# Molecular recognition of a bacterial DUF4440 protein by a minibinder

The target was a DUF4440 domain-containing protein from bacteria.

Target sequence: MFNCRVTAPISRAAFFCCLALLPLASACGRQEPADTRAADEATIRDLDAQWSKTAGTNDLEATVAYYADDAALLPPNAPIAVGKPAIRVIWASLLAPGVSVSWQVSKVEVARSSDLAYLIGVYELTQKDSQGKPITDSGKLVEVWKKQADGKWKAVADIFNSDLPLPAPVEKKK

Starting binder sequence: SEDERADRQFERAVRAGGPAFERFFGIAEVLREEGMDTSAMDELEEAVEAGDYASERARRLFRESMRVVYELLRRLREQ

The predicted pose of the binder on its target:
């Protein structure tokens, strides 16, 4: 139901003003939704930066909370993890003692509908070898974010893969 | 296969040294919360701490541990 007002004419001069006002009332009933994509992009960038910081605090539940309930995490060399309980399994390894993970946004693109967005970035996963020297696994990621019914953005798909080459084949044993 | 995948992860961890296994041991508590058997992973952790992380025994323990992880992921997917 459009909430438009019709102004009734009062006199002959007001009669012509009433005709001039009719297009305005009609335009009121056809307002386009505001384009919020720039603000949504800023929101998603801030959420993702906070997410990276949260992952650095070894707080598994807070890290997983950035996903929607039915989200999918697609890690390298492992089966897809669907739903938060499965996603917790993967994240437990990324938040293990001696492991450090962080990521940076390269690009955010919000759909014109302002209810879906994708994000491209890079990550670093650092561990230490037996001599205390850092070992870094660097790679890239794509996230898909969806605006939920409550208006909050959540990650619904998350994929990452390493830039490192595959390990050499296992040698034959005697 | 899942065992081939586990073998590749094992080889990567061996090349990086014993501490590289720590991220896999991070899963143990989640496995216990879900009622899964963590005995192979616990044994592997002891072996790694003792410096025995490149042996065939360590490989077998890693493979067994990852089978438990993959089984849990399958179970959760079917819910």
């Amino acid at each position: 139901m459009f909430n438009c007002r019709v102004t009734a004419p009062i006199s002959r001069a007001a009669f012509f003003c009433c005709l001039a006002l009719l297009p305005l009332a009609s335009a009121c009933g056809r307002q386009e939704p505001a384009d919020t994509r720039a603000a949504d992009e800023a929101t998603i960038r801030d959420l993702d930066a906070q997410w990276s910081k949260t992952a650095g605090t070894n707080d598994l539940e807070a890290t997983v909370a950035y996903y929607a309930d039915d989200a999918a995490l697609l890690p390298p060399n492992a089966p897809i993890a669907v739903g938060k309980p499965a996603i917790r399994v993967i994240w437990a390894s990324l938040l293990a003692p001696g492991v450090s993970v962080s990521w940076q946004v390269s690009k955010v693109e919000v759909a014109r509908s302002s209810d879906l967005a994708y994000l491209i970035g890079v990550y670093e996963l650092t561990q230490k070898d037996s001599q205390g020297k850092p070992i870094t696994d660097s790679g890239k990621l794509v996230e898909v974010w969806k605006k939920q019914a409550d208006g909050k953005w959540k990650a619904v798909a998350d994929i990452f893969n390493s830039d490192l080459p595959l390990p050499a084949p296992v040698e034959k044993k005697k | 296969s899942e065992d081939e995948r586990a073998d590749r992860q094992f080889e990567r961890a061996v090349r990086a040294g014993g501490p590289a296994f720590e991220r896999f041991f991070g899963i143990a508590e989640v496995l216990r919360e879900e009622g899964m058997d963590t005995s192979a992973m616990d044994e592997l952790e002891e072996a790694v701490e003792a410096g025995d992380y490149a042996s065939e025994r360590a490989r077998r323990l890693f493979r067994e541990s990852m089978r438990v992880v993959y089984e849990l992921l399958r179970r959760l997917r079917e819910q």

All structures and outcomes described here were predicted by computation, and none was measured experimentally.

## The binder's second helix and its flanking contacts

With E to K at position 22, E to V at position 33 and E to L at position 56, the binder was expected to bind far less tightly. Binder E33 had formed a salt bridge with target R88, whereas E22 had only grazed the target and E56 had made no lasting contact. Removing the bridge was a plausible cause, but this design could not be placed reliably on the target. The starting sequence remained the working design.

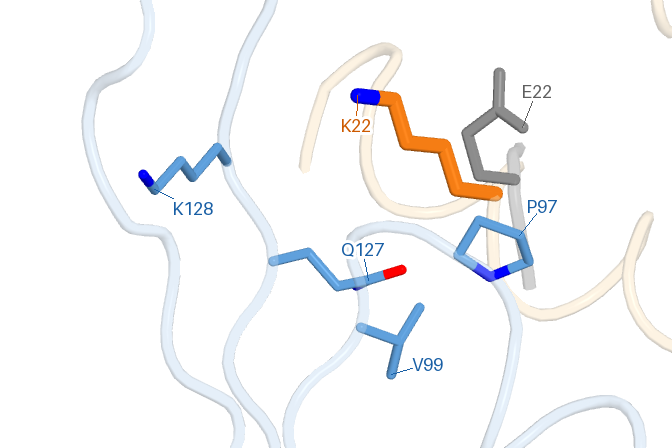
E to K at binder position 22, with the old side chain in gray, the new one in orange, and target P97, V99, Q127 and K128 in blue. Each close-up shows one of several predicted models, with close polar atoms joined by dashes; a bond that most other predictions lack is treated as absent in the text.

Introducing A to K at position 16, I to R at position 27 and L to M at position 73 gave no appreciable shift in predicted binding. Binder K16, like the alanine, hardly met the target, and R27 added target V89 to an existing contact with S93. Binder M73 traded target P79 for A81 and I90. The rearranged contacts brought no net benefit, and the substitutions were dropped.

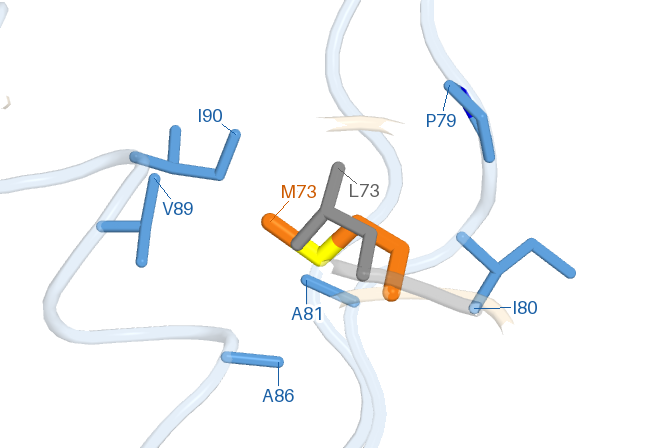
L to M at binder position 73, among target P79, A81, A86, V89 and I90.

Introduced into the working design, R to E at position 5 and R to A at position 77 produced a large predicted loss in binding. Binder R5 had rested against target N77 and A78, while binder R77 had touched target V82 and hydrogen-bonded to the backbone of I80. Both arginines may have helped to hold this target loop, although no dependable complex emerged to show it. Neither substitution was kept.

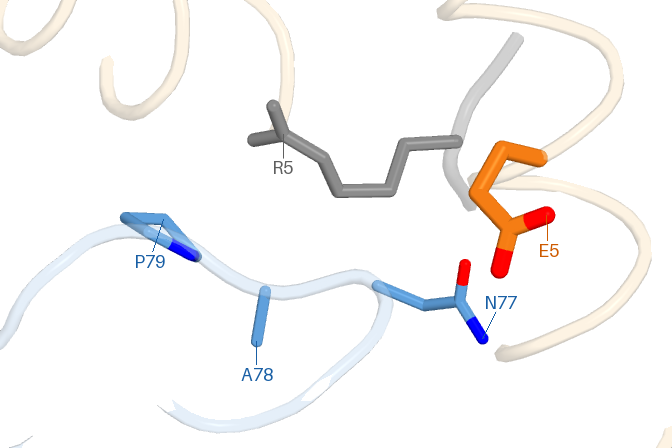
R to E at binder position 5, beside target N77, A78 and P79.

The design with R to Q at position 23 and L to K at position 72 was predicted to be strongly affinity-lowering and was discarded. Binder R23 had lain against target S93 and Q127, and binder L72 against target V89. The new binding geometry was uncertain, so the shorter reach of glutamine and the charge of lysine beside a valine were only candidate explanations.

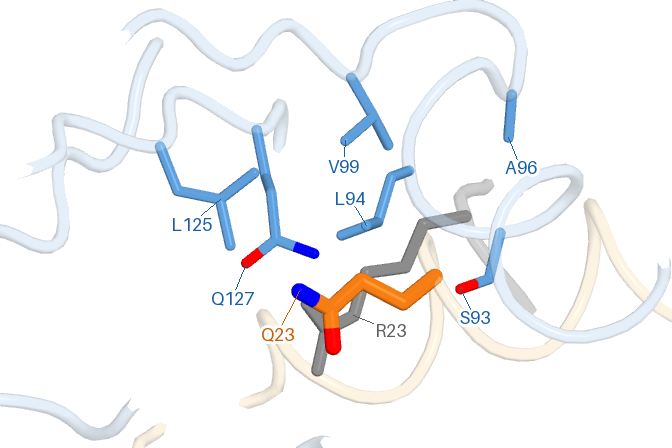
R to Q at binder position 23, near target S93, A96, V99 and Q127.

Relative to the working design, E to F at position 11 and E to R at position 22 strengthened the modelled association. Binder F11 settled against target V170, which the glutamate had only brushed, plausibly because an aromatic ring suited that nonpolar side chain. Binder R22 stayed peripheral, though the backbone of nearby P19 gained a hydrogen bond to target Q127. Both substitutions were carried forward, their separate contributions unknown.

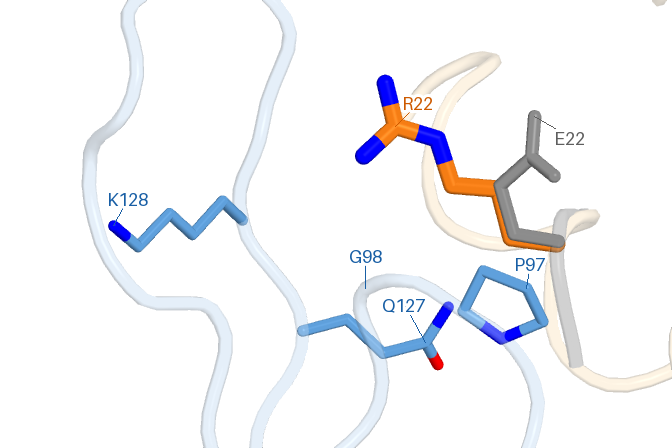
E to R at binder position 22, near target P97, G98, Q127 and K128.

## The surface around target S93

With I to A at position 27, the binder was expected to bind more tightly. The isoleucine had pressed on target S93, whereas alanine only skimmed that helix. Meanwhile the backbone of binder R23 gained a hydrogen bond to target S93 and binder V30 reached target R88, although binder L72 and L73 left target V89. The smaller side chain may have let the helices settle differently, and it entered the working design.

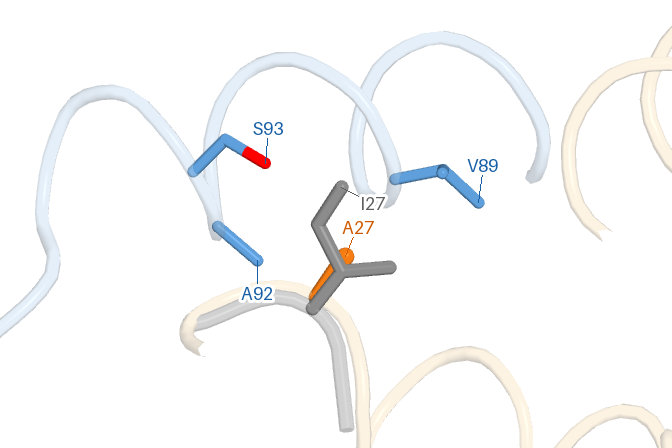
I to A at binder position 27, facing target V89, A92 and S93.

Introducing R to E at position 5, R to L at position 22 and A to I at position 27 gave a steep decline in predicted binding. Binder E5 lost the arginine's packing against target N77 and A78, and L22 remained marginal. Binder I27 returned to target S93, whose hydrogen bond with the backbone of binder R23 disappeared. Positions 5 and 27 were both plausible contributors, and the working design stood.

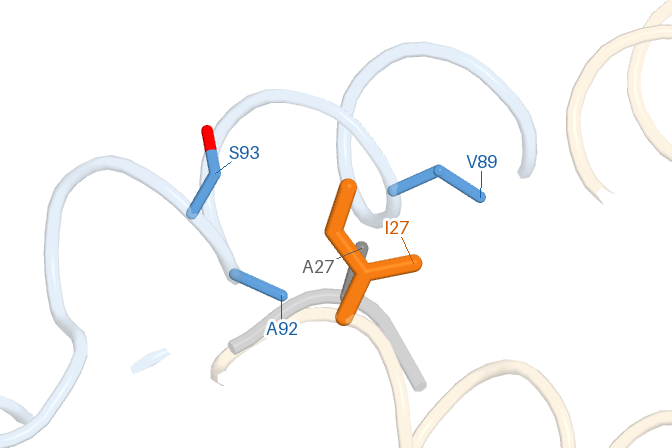
A to I at binder position 27, facing target V89, A92 and S93.

Placed in the working design, D to K at position 7 and G to K at position 26 produced a large computed loss in binding. Binder D7 had made no persistent contact, but G26 had lain at the edge of target A92, S93 and A96. A lysine may have been too bulky there, though the design yielded no trustworthy complex to inspect. Both substitutions were rejected.

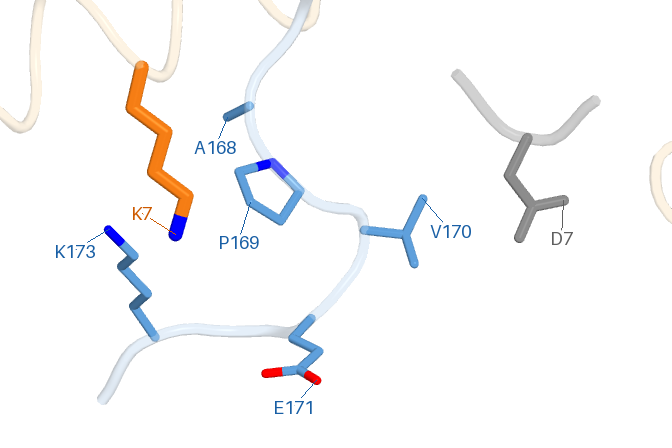
D to K at binder position 7, overlaid on the earlier design's pose near target P169, V170, E171 and K173.

The design with A to M at position 16 and A to I at position 27 was predicted to be affinity-enhancing. Binder M16 kept the alanine's contact with target I135 and extended to L164, both natural partners for a flexible nonpolar chain. Binder I27 again met target S93, and the backbone hydrogen bond from binder R23 was again lost. New hydrogen bonds joined binder R8 to target N77 and binder R15 to the backbone of target L166. The pair was adopted, although this did not show that isoleucine itself helped.

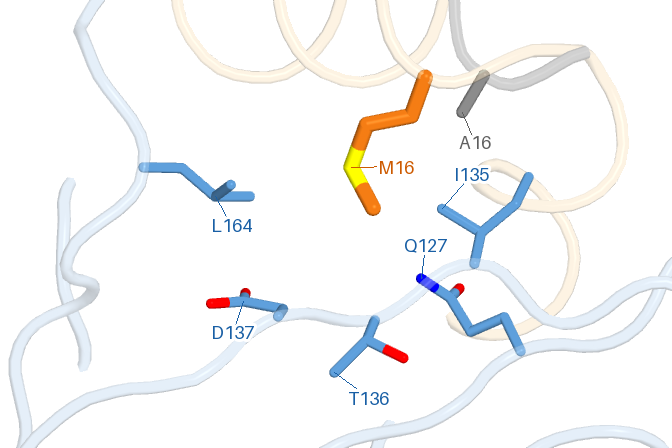
A to M at binder position 16, near target Q127, I135 and L164.

## The patch around target A86 and the binder's outer surface

Relative to the working design, G to A at position 26, L to F at position 73 and L to A at position 76 strengthened the predicted association. The methyl group of binder A26 met target A96. Binder F73 added target A81 to the nonpolar patch of A86, V89 and I90 that leucine had covered, while binder A76 kept target P85 but released A86. Binder R23 also gained hydrogen bonds to target S93 and Q127. A closer nonpolar fit and better polar pairing may both have helped, and all three substitutions were kept.

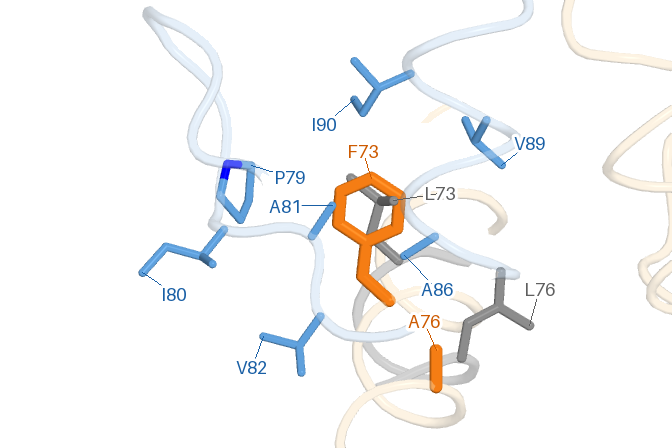
L to F at binder position 73 and L to A at position 76, beside target A81, A86, V89 and I90.

With G to E at position 18, A to G at position 28 and D to E at position 52, the binder was expected to bind more tightly. None of these positions held a lasting contact with the target before or after, so the contacts did not explain the gain. The three substitutions joined the working design.

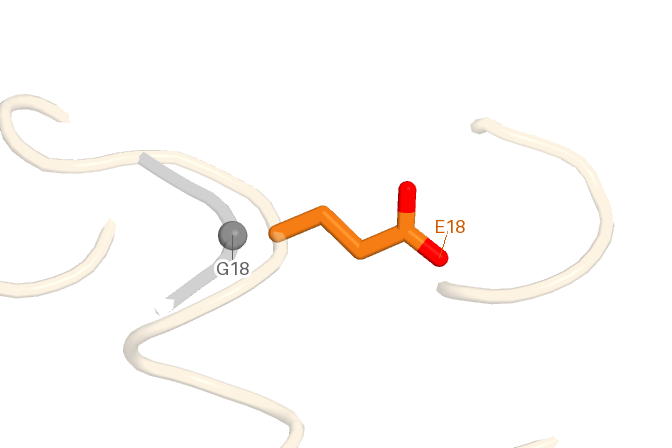
G to E at binder position 18, with no target residue close enough to draw.

Introducing R to E at position 5 and L to F at position 72 gave a decline in predicted binding. Binder R5 had lain along target A78 and P79, whereas E5 merely brushed target N77. Binder F72 spread from target P85 onto A86 and V89, but its neighbours F73 and A76 lost target A81 and P85, respectively. The ring's wider coverage apparently failed to offset these losses, and the design was set aside.

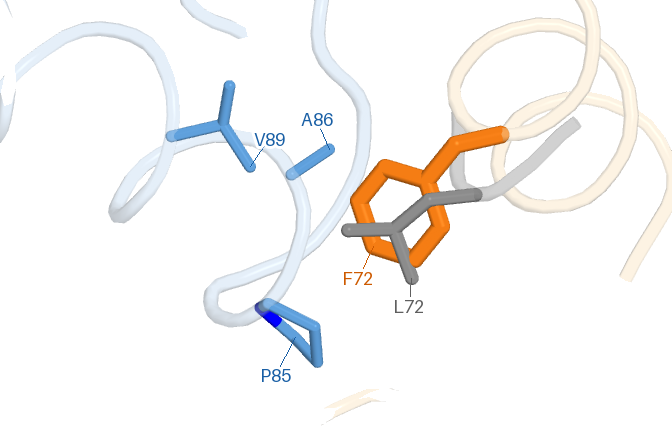
L to F at binder position 72, beside target P85, A86 and V89.

## The rim of the interface

Introduced into the working design, D to E at position 7, R to L at position 12 and Y to N at position 70 produced essentially no net change in computed binding. Binder E7 formed a new salt bridge with target K172, and binder L12 made firmer contact with target P167. Binder N70 largely gave up the tyrosine's contact with target P79. These changes either mattered little or cancelled, and none was retained.

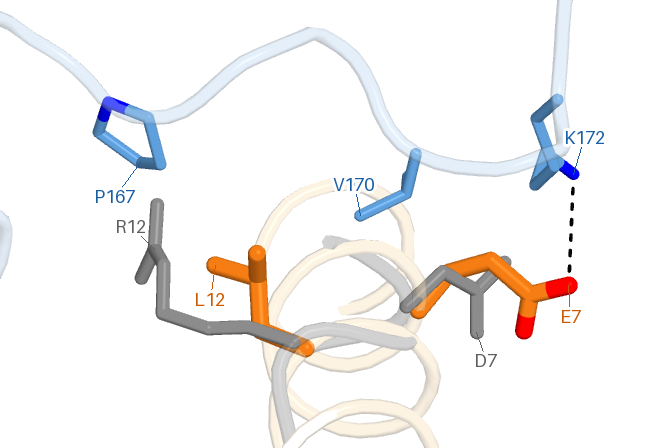
R to L at binder position 12 and D to E at position 7, near target P167, V170 and K172.

The design with A to G at position 26, E to Y at position 34 and Y to R at position 70 was predicted to be strongly affinity-lowering. Binder G26 lacked the methyl group that had met target A96, and binder R70 left target P79. Binder Y34 lost the glutamate's contact with target P85 and its salt bridge with R88, which a neutral ring could not replace. The hydrogen bond from binder R23 to the backbone of target S93 also vanished. No single loss could be blamed, and the design was discarded.

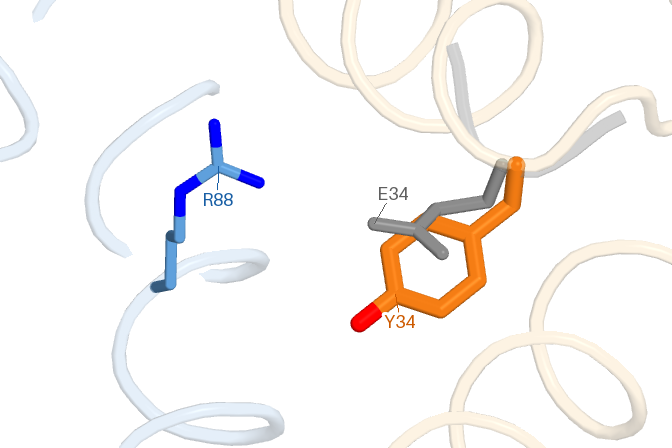
E to Y at binder position 34, beside target R88, with the old binder overlaid on the new pose.

## The binder's fourth and first helices

Relative to the working design, E to A at position 71 did not appreciably alter the modelled association. Neither side chain engaged the target steadily, which suggested that this charge was dispensable for recognition. The working design kept E71.

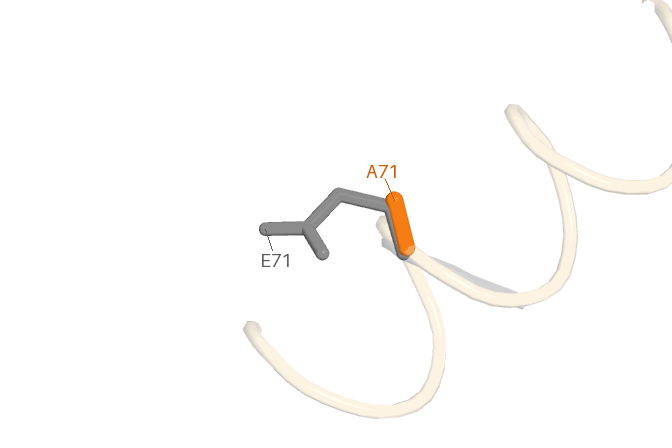
E to A at binder position 71, with no target residue near enough to show.

With F to L at position 73, the binder was expected to bind far less tightly. Leucine touched target P79, A81 and A86 but no longer reached V89 and I90. Binder L72 and A76 also came away from target P85, and binder R23 lost a hydrogen bond to target S93. This lone substitution isolated the value of the phenylalanine, whose broad ring probably spanned the patch and steadied other contacts. F73 stayed.

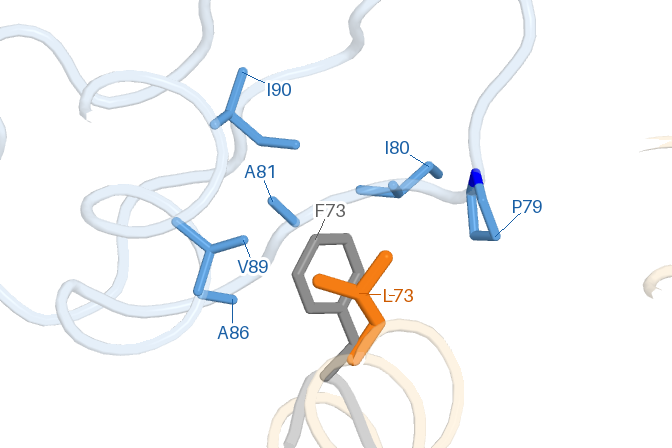
F to L at binder position 73, among target P79, A81, A86, V89 and I90.

Introducing R to M at position 8, M to L at position 16 and L to V at position 31 gave a sharp decline in predicted binding. In the working design, binder M16 now rested on target Q127, which the branched leucine only grazed. Binder position 8 remained out of steady contact, and position 31 remained at the fringe of target V89. Methionine's reach may have mattered, but the contacts hardly explained so large a loss. The substitutions were dropped.

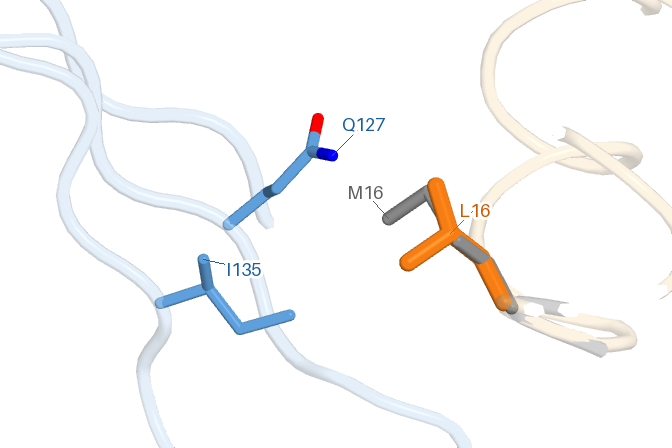
M to L at binder position 16, near target Q127 and I135.

Placed alone in the working design, Y to N at position 70 produced little net change in predicted binding. The tyrosine had leaned on target P79, and asparagine made no lasting contact, so this packing appeared to contribute little. The substitution was not adopted.

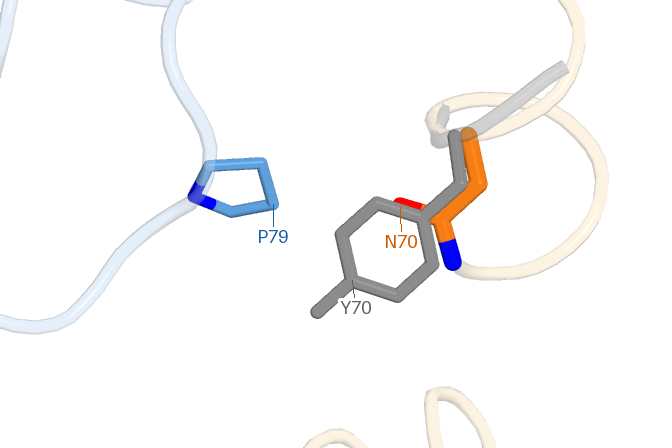
Y to N at binder position 70, beside target P79.

## What the target asked of a binder

The best design overall was the one completed by the substitutions at positions 18, 28 and 52, and it was predicted to bind far better than the starting binder. It differed from the start by F11, M16, E18, R22, A26, G28, E52, F73 and A76.

Final binder sequence: SEDERADRQFFRAVRMGEPAFRRFFAIGEVLREEGMDTSAMDELEEAVEAGEYASERARRLFRESMRVVYELFRRAREQ

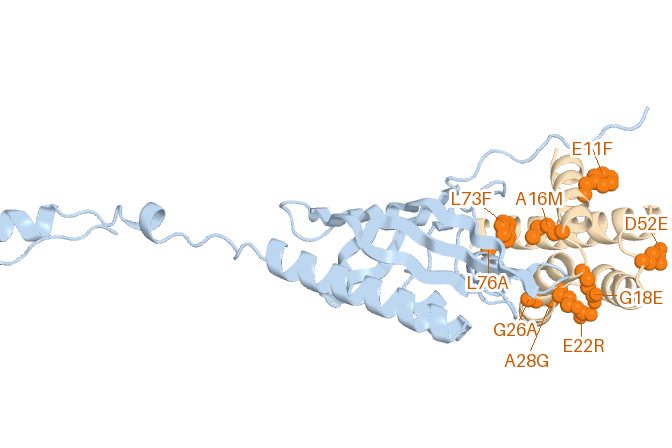
The whole final complex, with the target in pale blue, the binder in pale orange and the side chains that differ from the start as orange spheres.

The predictions most clearly favored a large aromatic side chain at binder position 73, covering target A81, A86, V89 and I90. On the less direct evidence of grouped substitutions, they favored an arginine at position 23 to hydrogen-bond with target S93 and Q127, an alanine at position 26 against target A96, and glutamates at positions 33 and 34 to pair with target R88. Similar evidence supported phenylalanine at position 11, methionine at position 16, and arginines at positions 5 and 77 along the target loop from N77 to V82.

Binder position 27 was less settled, since alanine improved predicted binding by itself, yet isoleucine returned in a favorable pair. Positions 70 and 71 tolerated asparagine and alanine, respectively.

The predictions argued against shrinking binder F73 to leucine. They also disfavored designs with glutamate at position 5, lysine at position 26 or 72, or a neutral residue in place of either partner of target R88, although none of those changes was examined alone.